# Fitting a minibinder to a bacterial OsmC family peroxiredoxin

This site on a bacterial OsmC family peroxiredoxin poses a mixed chemical problem. A strand edge offers backbone hydrogen bonds, while acidic side chains sit close to valines and isoleucines. A binder has to cover the nonpolar surface without leaving polar groups buried and unpaired.

Target sequence: MMGTFAAMLAKEKIATPDDRYQADVTGDIEDVDGILKIVRINVKYKLKITAEKKQKAEAAFGMYLPHCPAAQSVVNCIDISHDLDLVEI

Starting binder, 80 residues: GHIRVSASVPRSQAREFARRVVREAGEFDDPNVQAMRRALEDLLERAESGEEDEDELDEQLMVLAAIARLYIEALRELRS

The predicted pose of the binder on its target:
């Protein structure tokens, strides 16, 4: 049930409206035995928050990482990583 | 060679974007594309049913649809 970063942020009472919260997905494509394949995916969350909430956002991200199964479970042979970019407002 | 591609999808637009990606995925036989299409269809059905937390499902749609689009764009480059 707690498979999203937004859900973990909500537990800390941190809202994630579109103007403060986005995910940027980047993929690396390599030639693997003559076939082009996506070999790495990175999901970078950008979150605009106030300074006093930064520790809670980092804690929520730490709780999110072990419980983020959705993309990993459907995409075999691809290394998926997640990063957090906090932008102070 | 190495090619880097990126995509960003707002959570509020995740369902519409995911539906578009599902339609585009039908053009490819690739097993990863088809696995992502099936997962997106499942998430869409669950989000529209109202039986689960829509915000959690919409975020999962956001991330998976962006990944699927990147994969489809890479496959299109191979076809051209």
């Amino acid at each position: 049930m707690m498979g999203t970063f937004a859900a973990m942020l909500a537990k800390e009472k941190i809202a994630t409206p579109d103007d403060r919260y986005q995910a940027d997905v980047t993929g690396d494509i390599e030639d693997v035995d003559g076939i082009l394949k996506i070999v790495r995916i990175n999901v970078k969350y950008k979150l605009k928050i106030t300074a006093e909430k930064k520790q809670k956002a980092e804690a929520a991200f730490g709780m999110y990482l072990p419980h983020c199964p959705a993309a990993q479970s459907v995409v075999n042979c691809i290394d998926i990583s997640h990063d957090l970019d906090l932008v102070e407002i | 060679g190495h090619i880097r591609v990126s995509a960003s999808v707002p959570r509020s637009q995740a369902r519409e974007f995911a539906r578009r990606v599902v339609r585009e995925a039908g053009e490819f036989d690739d097993p990863n594309v088809q696995a992502m299409r099936r997962a997106l269809e499942d998430l869409l059905e669950r989000a529209e049913s109202g039986e689960e937390d829509e915000d959690e499902l919409d975020e999962q749609l956001m991330v998976l649809a962006a990944i699927a689009r990147l994969y489809i764009e890479a496959l299109r480059e191979l076809r051209s």

In the starting design, the binder's first strand paired with the target's strand edge, and its third helix lay across the neighboring surface. All structures and binding outcomes here came from computational prediction, not experiment. Each variant was made from the best design so far and compared with it.

## The third helix and the paired strand

With Glu59Arg, predicted affinity decreased sharply. The binder's Glu59, in the third helix, had hydrogen bonded to target Tyr21 and to the backbone of target Phe5 and Ala6, at the start of a helix. With arginine, the complex could not be modelled reliably. Helix starts expose backbone NH groups, which suit a carboxylate and probably make poor partners for a positively charged donor.

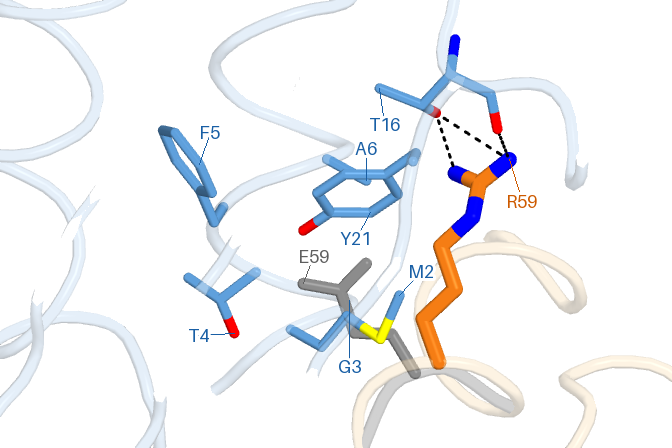
Glu59Arg near target Thr4, Phe5, Ala6 and Tyr21, with the old side chain gray, the new one orange and target residues blue. Each close-up shows one of several predicted models, with close polar atoms joined by dashes; the text counts only contacts that most of the models share.

Ile3Val, on the binder's strand, left predicted affinity essentially unchanged. Valine kept the backbone hydrogen bond to target Ile29 but lost isoleucine's packing against that residue, suggesting that this packing contributed little. Ile3 stayed.

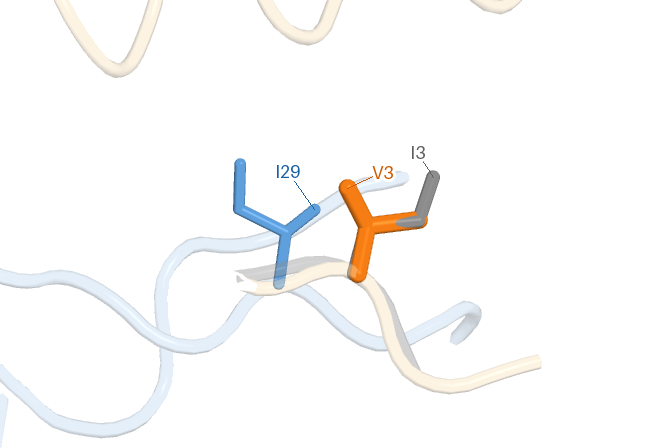
Ile3Val beside target Ile29.

Ala66Tyr was expected to reduce affinity greatly. The small alanine in the third helix had rested against target Val25, and tyrosine left the binder without a dependable placement. Most likely there was no room for a ring between helix and sheet.

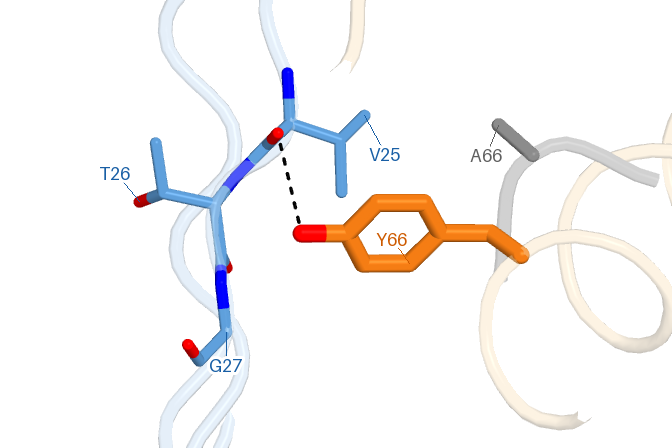
Ala66Tyr with target Val25, Thr26 and Gly27.

For Ala74Ser, farther along that helix, the predicted effect was neutral. Alanine had touched target Ile29 and Ile38, whereas serine reached only Ile29. Elsewhere, binder Asn32 gained a hydrogen bond to the backbone of target Asn76, and binder Val5 lost contact with Ile29. A small polar group seemed tolerable at this nonpolar patch, but it was not adopted.

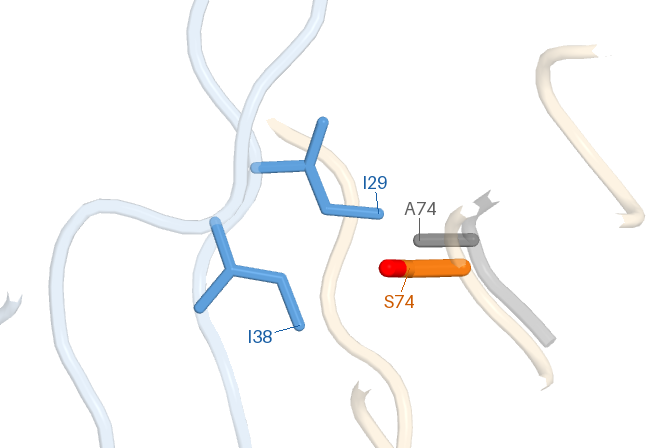
Ala74Ser with target Ile29 and Ile38.

Leu70Val produced a large increase in predicted affinity. Leucine, in the third helix, had contacted target Val25 and Thr26, and valine kept only Val25. Meanwhile binder Ile67 gained packing against target Val25 and Val43, and binder Ser8 against target Asp24, although binder Val5 lost target Ile29. The shorter side chain may have let the helix settle more snugly onto the sheet. This became the best design so far, and Val70 was carried forward.

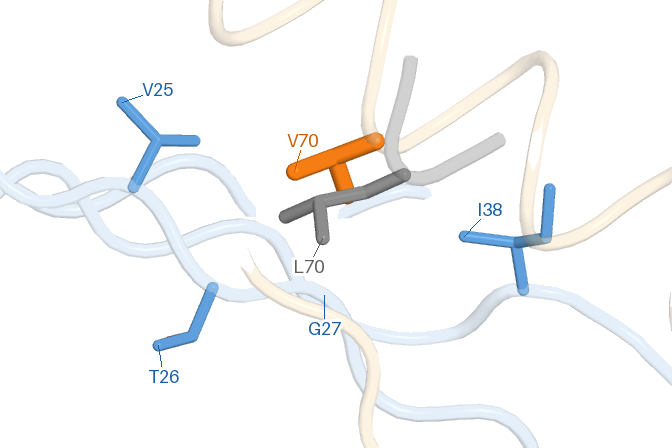
Leu70Val among target Val25, Thr26, Gly27 and Ile38.

The predicted effect of Ile3Phe + Val70Ala was strongly negative. Phenylalanine preserved both the backbone bond and the packing with target Ile29, but alanine made no lasting contact with the target. Along the strand, binder Val5 lost its packing against target Gly27, and binder Ser8 its hydrogen bond to the backbone of target Ala23. Shrinking position 70 this far plausibly left a gap, though the phenylalanine could also have contributed.

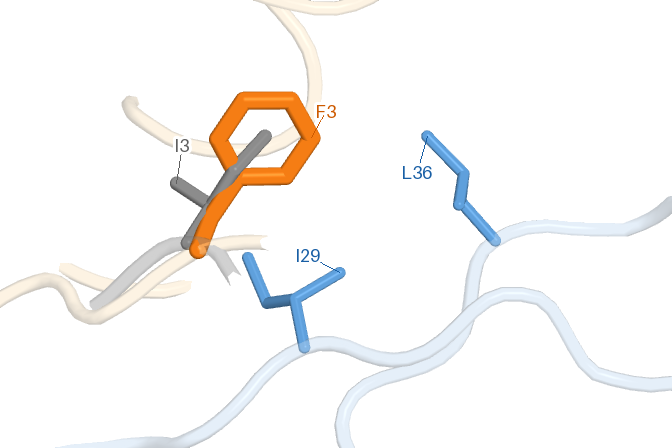
Ile3Phe, one of the paired changes, near target Ile29 and Leu36.

Arg4Glu + Tyr71Met made little difference to predicted affinity and was set aside. On the strand, Arg4 had touched target Thr26 and formed a salt bridge with target Asp28; glutamate instead put a like charge near that aspartate. In the third helix, methionine exchanged tyrosine's contacts with target Ile38 and Ile78 for Ile41 and Val75. Either the salt bridge mattered little, as is common for exposed ion pairs, or the new packing offset its loss.

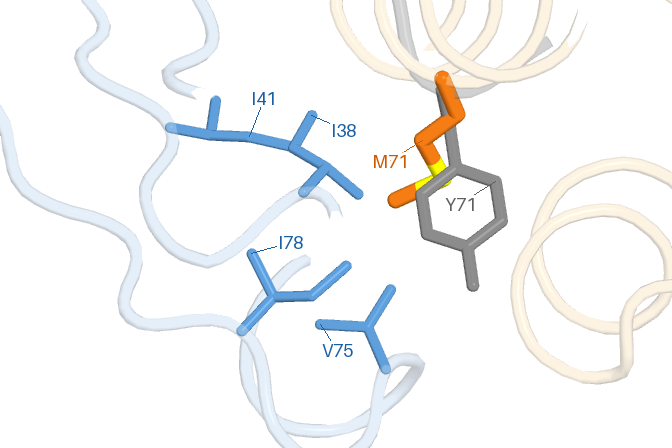
Tyr71Met, one of the paired changes, with target Ile38, Ile41, Val75 and Ile78.

## Around the target's Tyr21 and strand edge

Predicted affinity decreased with Glu59Met. Methionine still touched target Ala6 and Tyr21, but it made none of glutamate's hydrogen bonds, probably leaving the target's backbone NH groups poorly satisfied. The far end of the binder's strand also rearranged: Val9 and Arg11 formed backbone bonds with target Ala23 and Tyr21, while Ser8 lost its bond to Ala23 and Pro10 its contact with target Asp18.

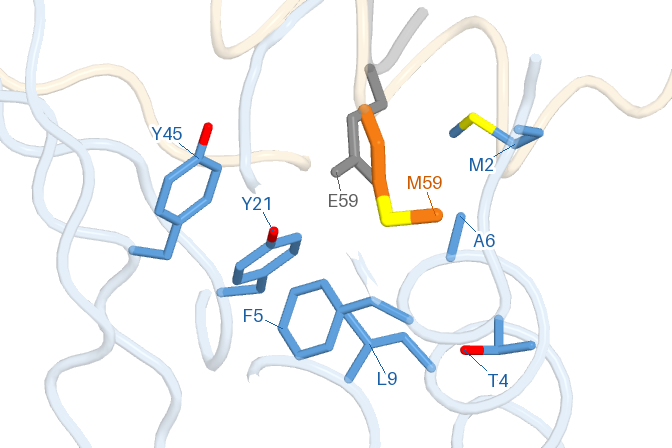
Glu59Met near target Thr4, Phe5, Ala6 and Tyr21.

Glu59Met + Met62Trp was expected to bind about as well as the best design so far. Met59 now lay against target Phe5, Ala6 and Tyr64. A turn along the helix, Met62 had only grazed target Tyr21 and Ala23, whereas tryptophan covered both, along with Gln22 and Tyr45. Since Glu59Met alone had been unfavorable, the broad indole ring apparently compensated for the missing hydrogen bonds. The pair offered no net gain and was not kept.

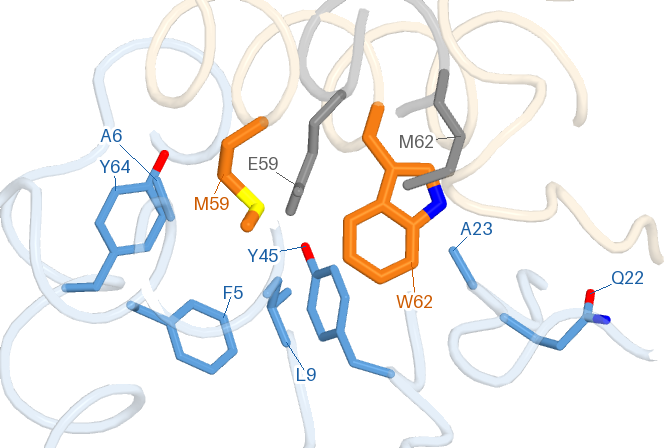
Glu59Met + Met62Trp with target Phe5, Ala6, Gln22, Ala23, Tyr45 and Tyr64.

Ala7Phe, on the binder's strand, had a negative predicted effect. The backbone bond to target Val25 survived, but the ring added no packing against the target. The strand's far end rearranged much as it had with Glu59Met, and binder Arg11 gained a salt bridge to target Asp18. These contacts did not clearly explain the decrease; the added bulk may have been awkward to accommodate.

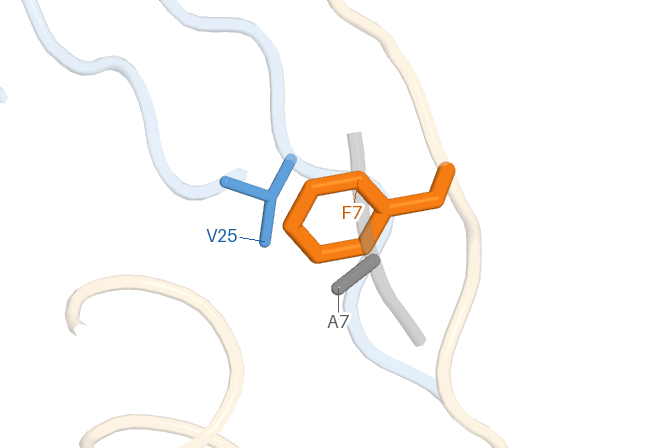
Ala7Phe beside target Val25.

## The two ends of the third helix

Predicted affinity held steady with Leu78Val. Near the binder's C-terminus, valine touched target Leu36 just as leucine had, so the longer side chain seemed unnecessary for that contact.

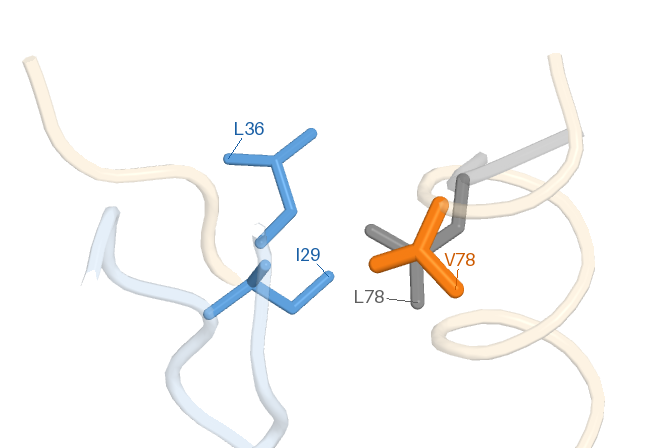
Leu78Val with target Ile29 and Leu36.

Leu78Ala likewise had no clear predicted effect. Even alanine reached target Leu36, although elsewhere binder Met36 lost contact with target Val74, and binder Glu56 with target Ala7. Position 78 appeared to be a forgiving edge of the interface, and leucine was retained.

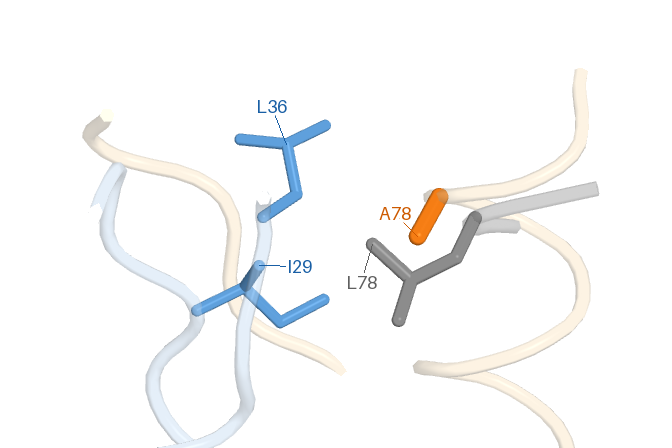
Leu78Ala with target Ile29 and Leu36.

Glu59Gly + Leu78Arg lowered predicted affinity substantially. Arginine maintained the contact with target Leu36, but glycine only brushed target Thr4, giving up the hydrogen bonds to Phe5, Ala6 and Tyr21. Binder Met62 gained packing against target Tyr21 and Gln22, which did not make up the loss. Glycine, which also tends to destabilize helices, was the likelier cause given the other results at position 59, but neither change was tried alone.

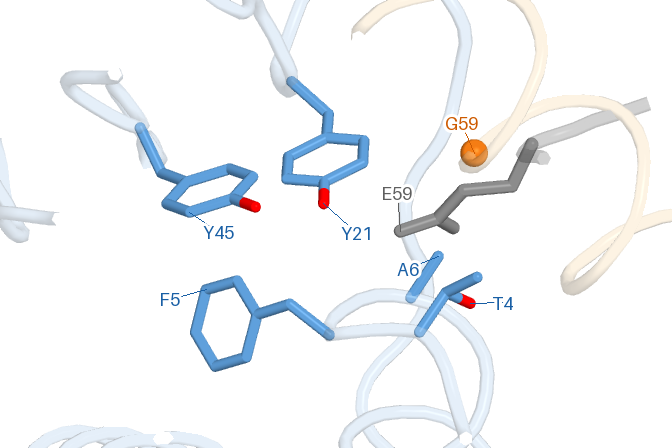
Glu59Gly, one of the paired changes, near target Thr4, Phe5, Ala6, Tyr21 and Tyr45.

Glu56Trp was expected neither to enhance nor to reduce affinity. Early in the third helix, glutamate had touched target Ala7. Tryptophan instead lay against target Gly3 and Thr4 and hydrogen bonded to the backbone of target Met2. Contacts with a terminal loop, which may be mobile, were perhaps worth little, and Glu56 remained.

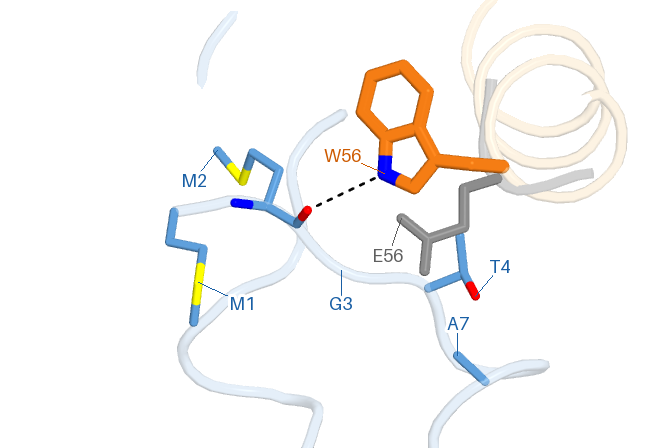
Glu56Trp with target Met2, Gly3, Thr4 and Ala7.

## The binder's N-terminus and its helix contacts

With Ile3Leu + Glu59Asp, predicted affinity stayed about level, and neither change was carried forward. Leucine reproduced isoleucine's backbone bond and packing with target Ile29. Aspartate kept the hydrogen bonds to target Tyr21 and the Ala6 backbone, losing the one to Phe5. This was consistent with a shorter carboxylate doing much of glutamate's job.

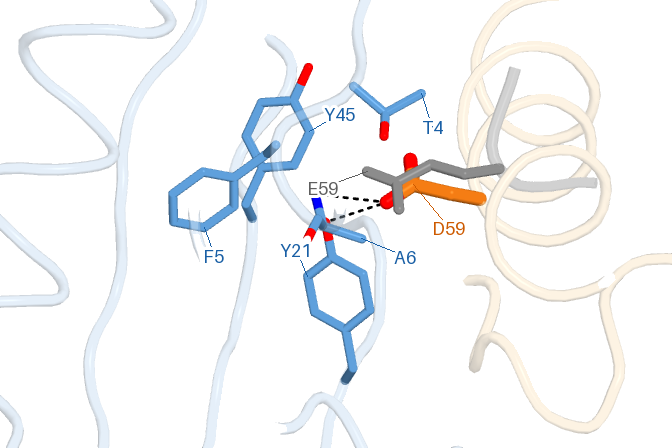
Glu59Asp, one of the paired changes, near target Thr4, Phe5, Ala6, Tyr21 and Tyr45.

Gly1Ser + Ile3Gln increased predicted affinity, and both changes were kept. Glycine had lightly touched target Ile29, Glu30 and Asp31; serine was similarly peripheral, near Ile29, Glu30 and Leu36. Glutamine held the backbone bond to Ile29 without isoleucine's packing. Binder Val9 and Arg11 gained backbone bonds to target Ala23 and Tyr21, and Arg11 a salt bridge to Asp18, but the same shifts had accompanied the unfavorable Ala7Phe. The contacts therefore left the gain unexplained. Polar side chains may suit this end of the strand, though neither change could be credited alone.

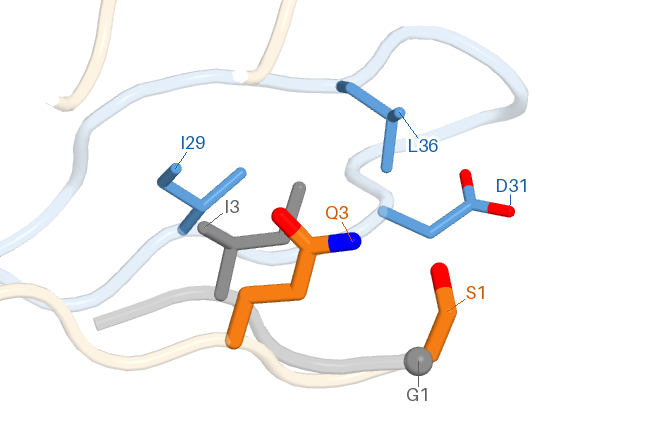
Gly1Ser + Ile3Gln near target Ile29, Asp31 and Leu36.

## The assembled interface

The best design overall carried Gly1Ser + Ile3Gln + Leu70Val. Its predicted affinity was far higher than that of the starting design, and its interface was modelled with confidence.

Final binder: SHQRVSASVPRSQAREFARRVVREAGEFDDPNVQAMRRALEDLLERAESGEEDEDELDEQLMVLAAIARVYIEALRELRS

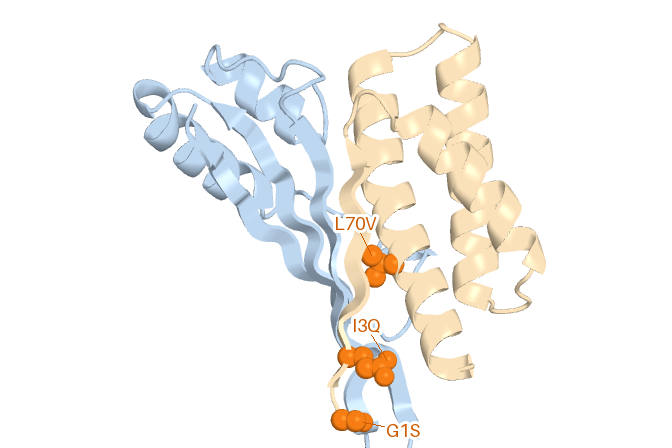
The final complex, with the target pale blue, the binder pale orange and side chains that differ from the start as orange spheres.

## What the target asks of a binder

The predictions favored a paired strand backed by a closely fitted helix. Binder positions 3, 5, 7, 9 and 11 made backbone bonds to target Ile29, Gly27, Val25, Ala23 and Tyr21. Position 3 did not need a hydrophobic side chain, and position 7 did better with alanine than phenylalanine.

Over target Val25, the predictions favored compact nonpolar residues: alanine at binder position 66 and valine at 70, with Ile67 packing alongside. Tyrosine at 66 was one to avoid, leucine at 70 appeared too long, and alanine there was possibly too short.

At binder position 59, they favored a carboxylate facing the start of the target's helix and Tyr21. Arginine and probably glycine were poor choices, and methionine broke even only with tryptophan at 62. Binder positions 56, 74 and 78 tolerated the single changes tried, but none improved predicted affinity.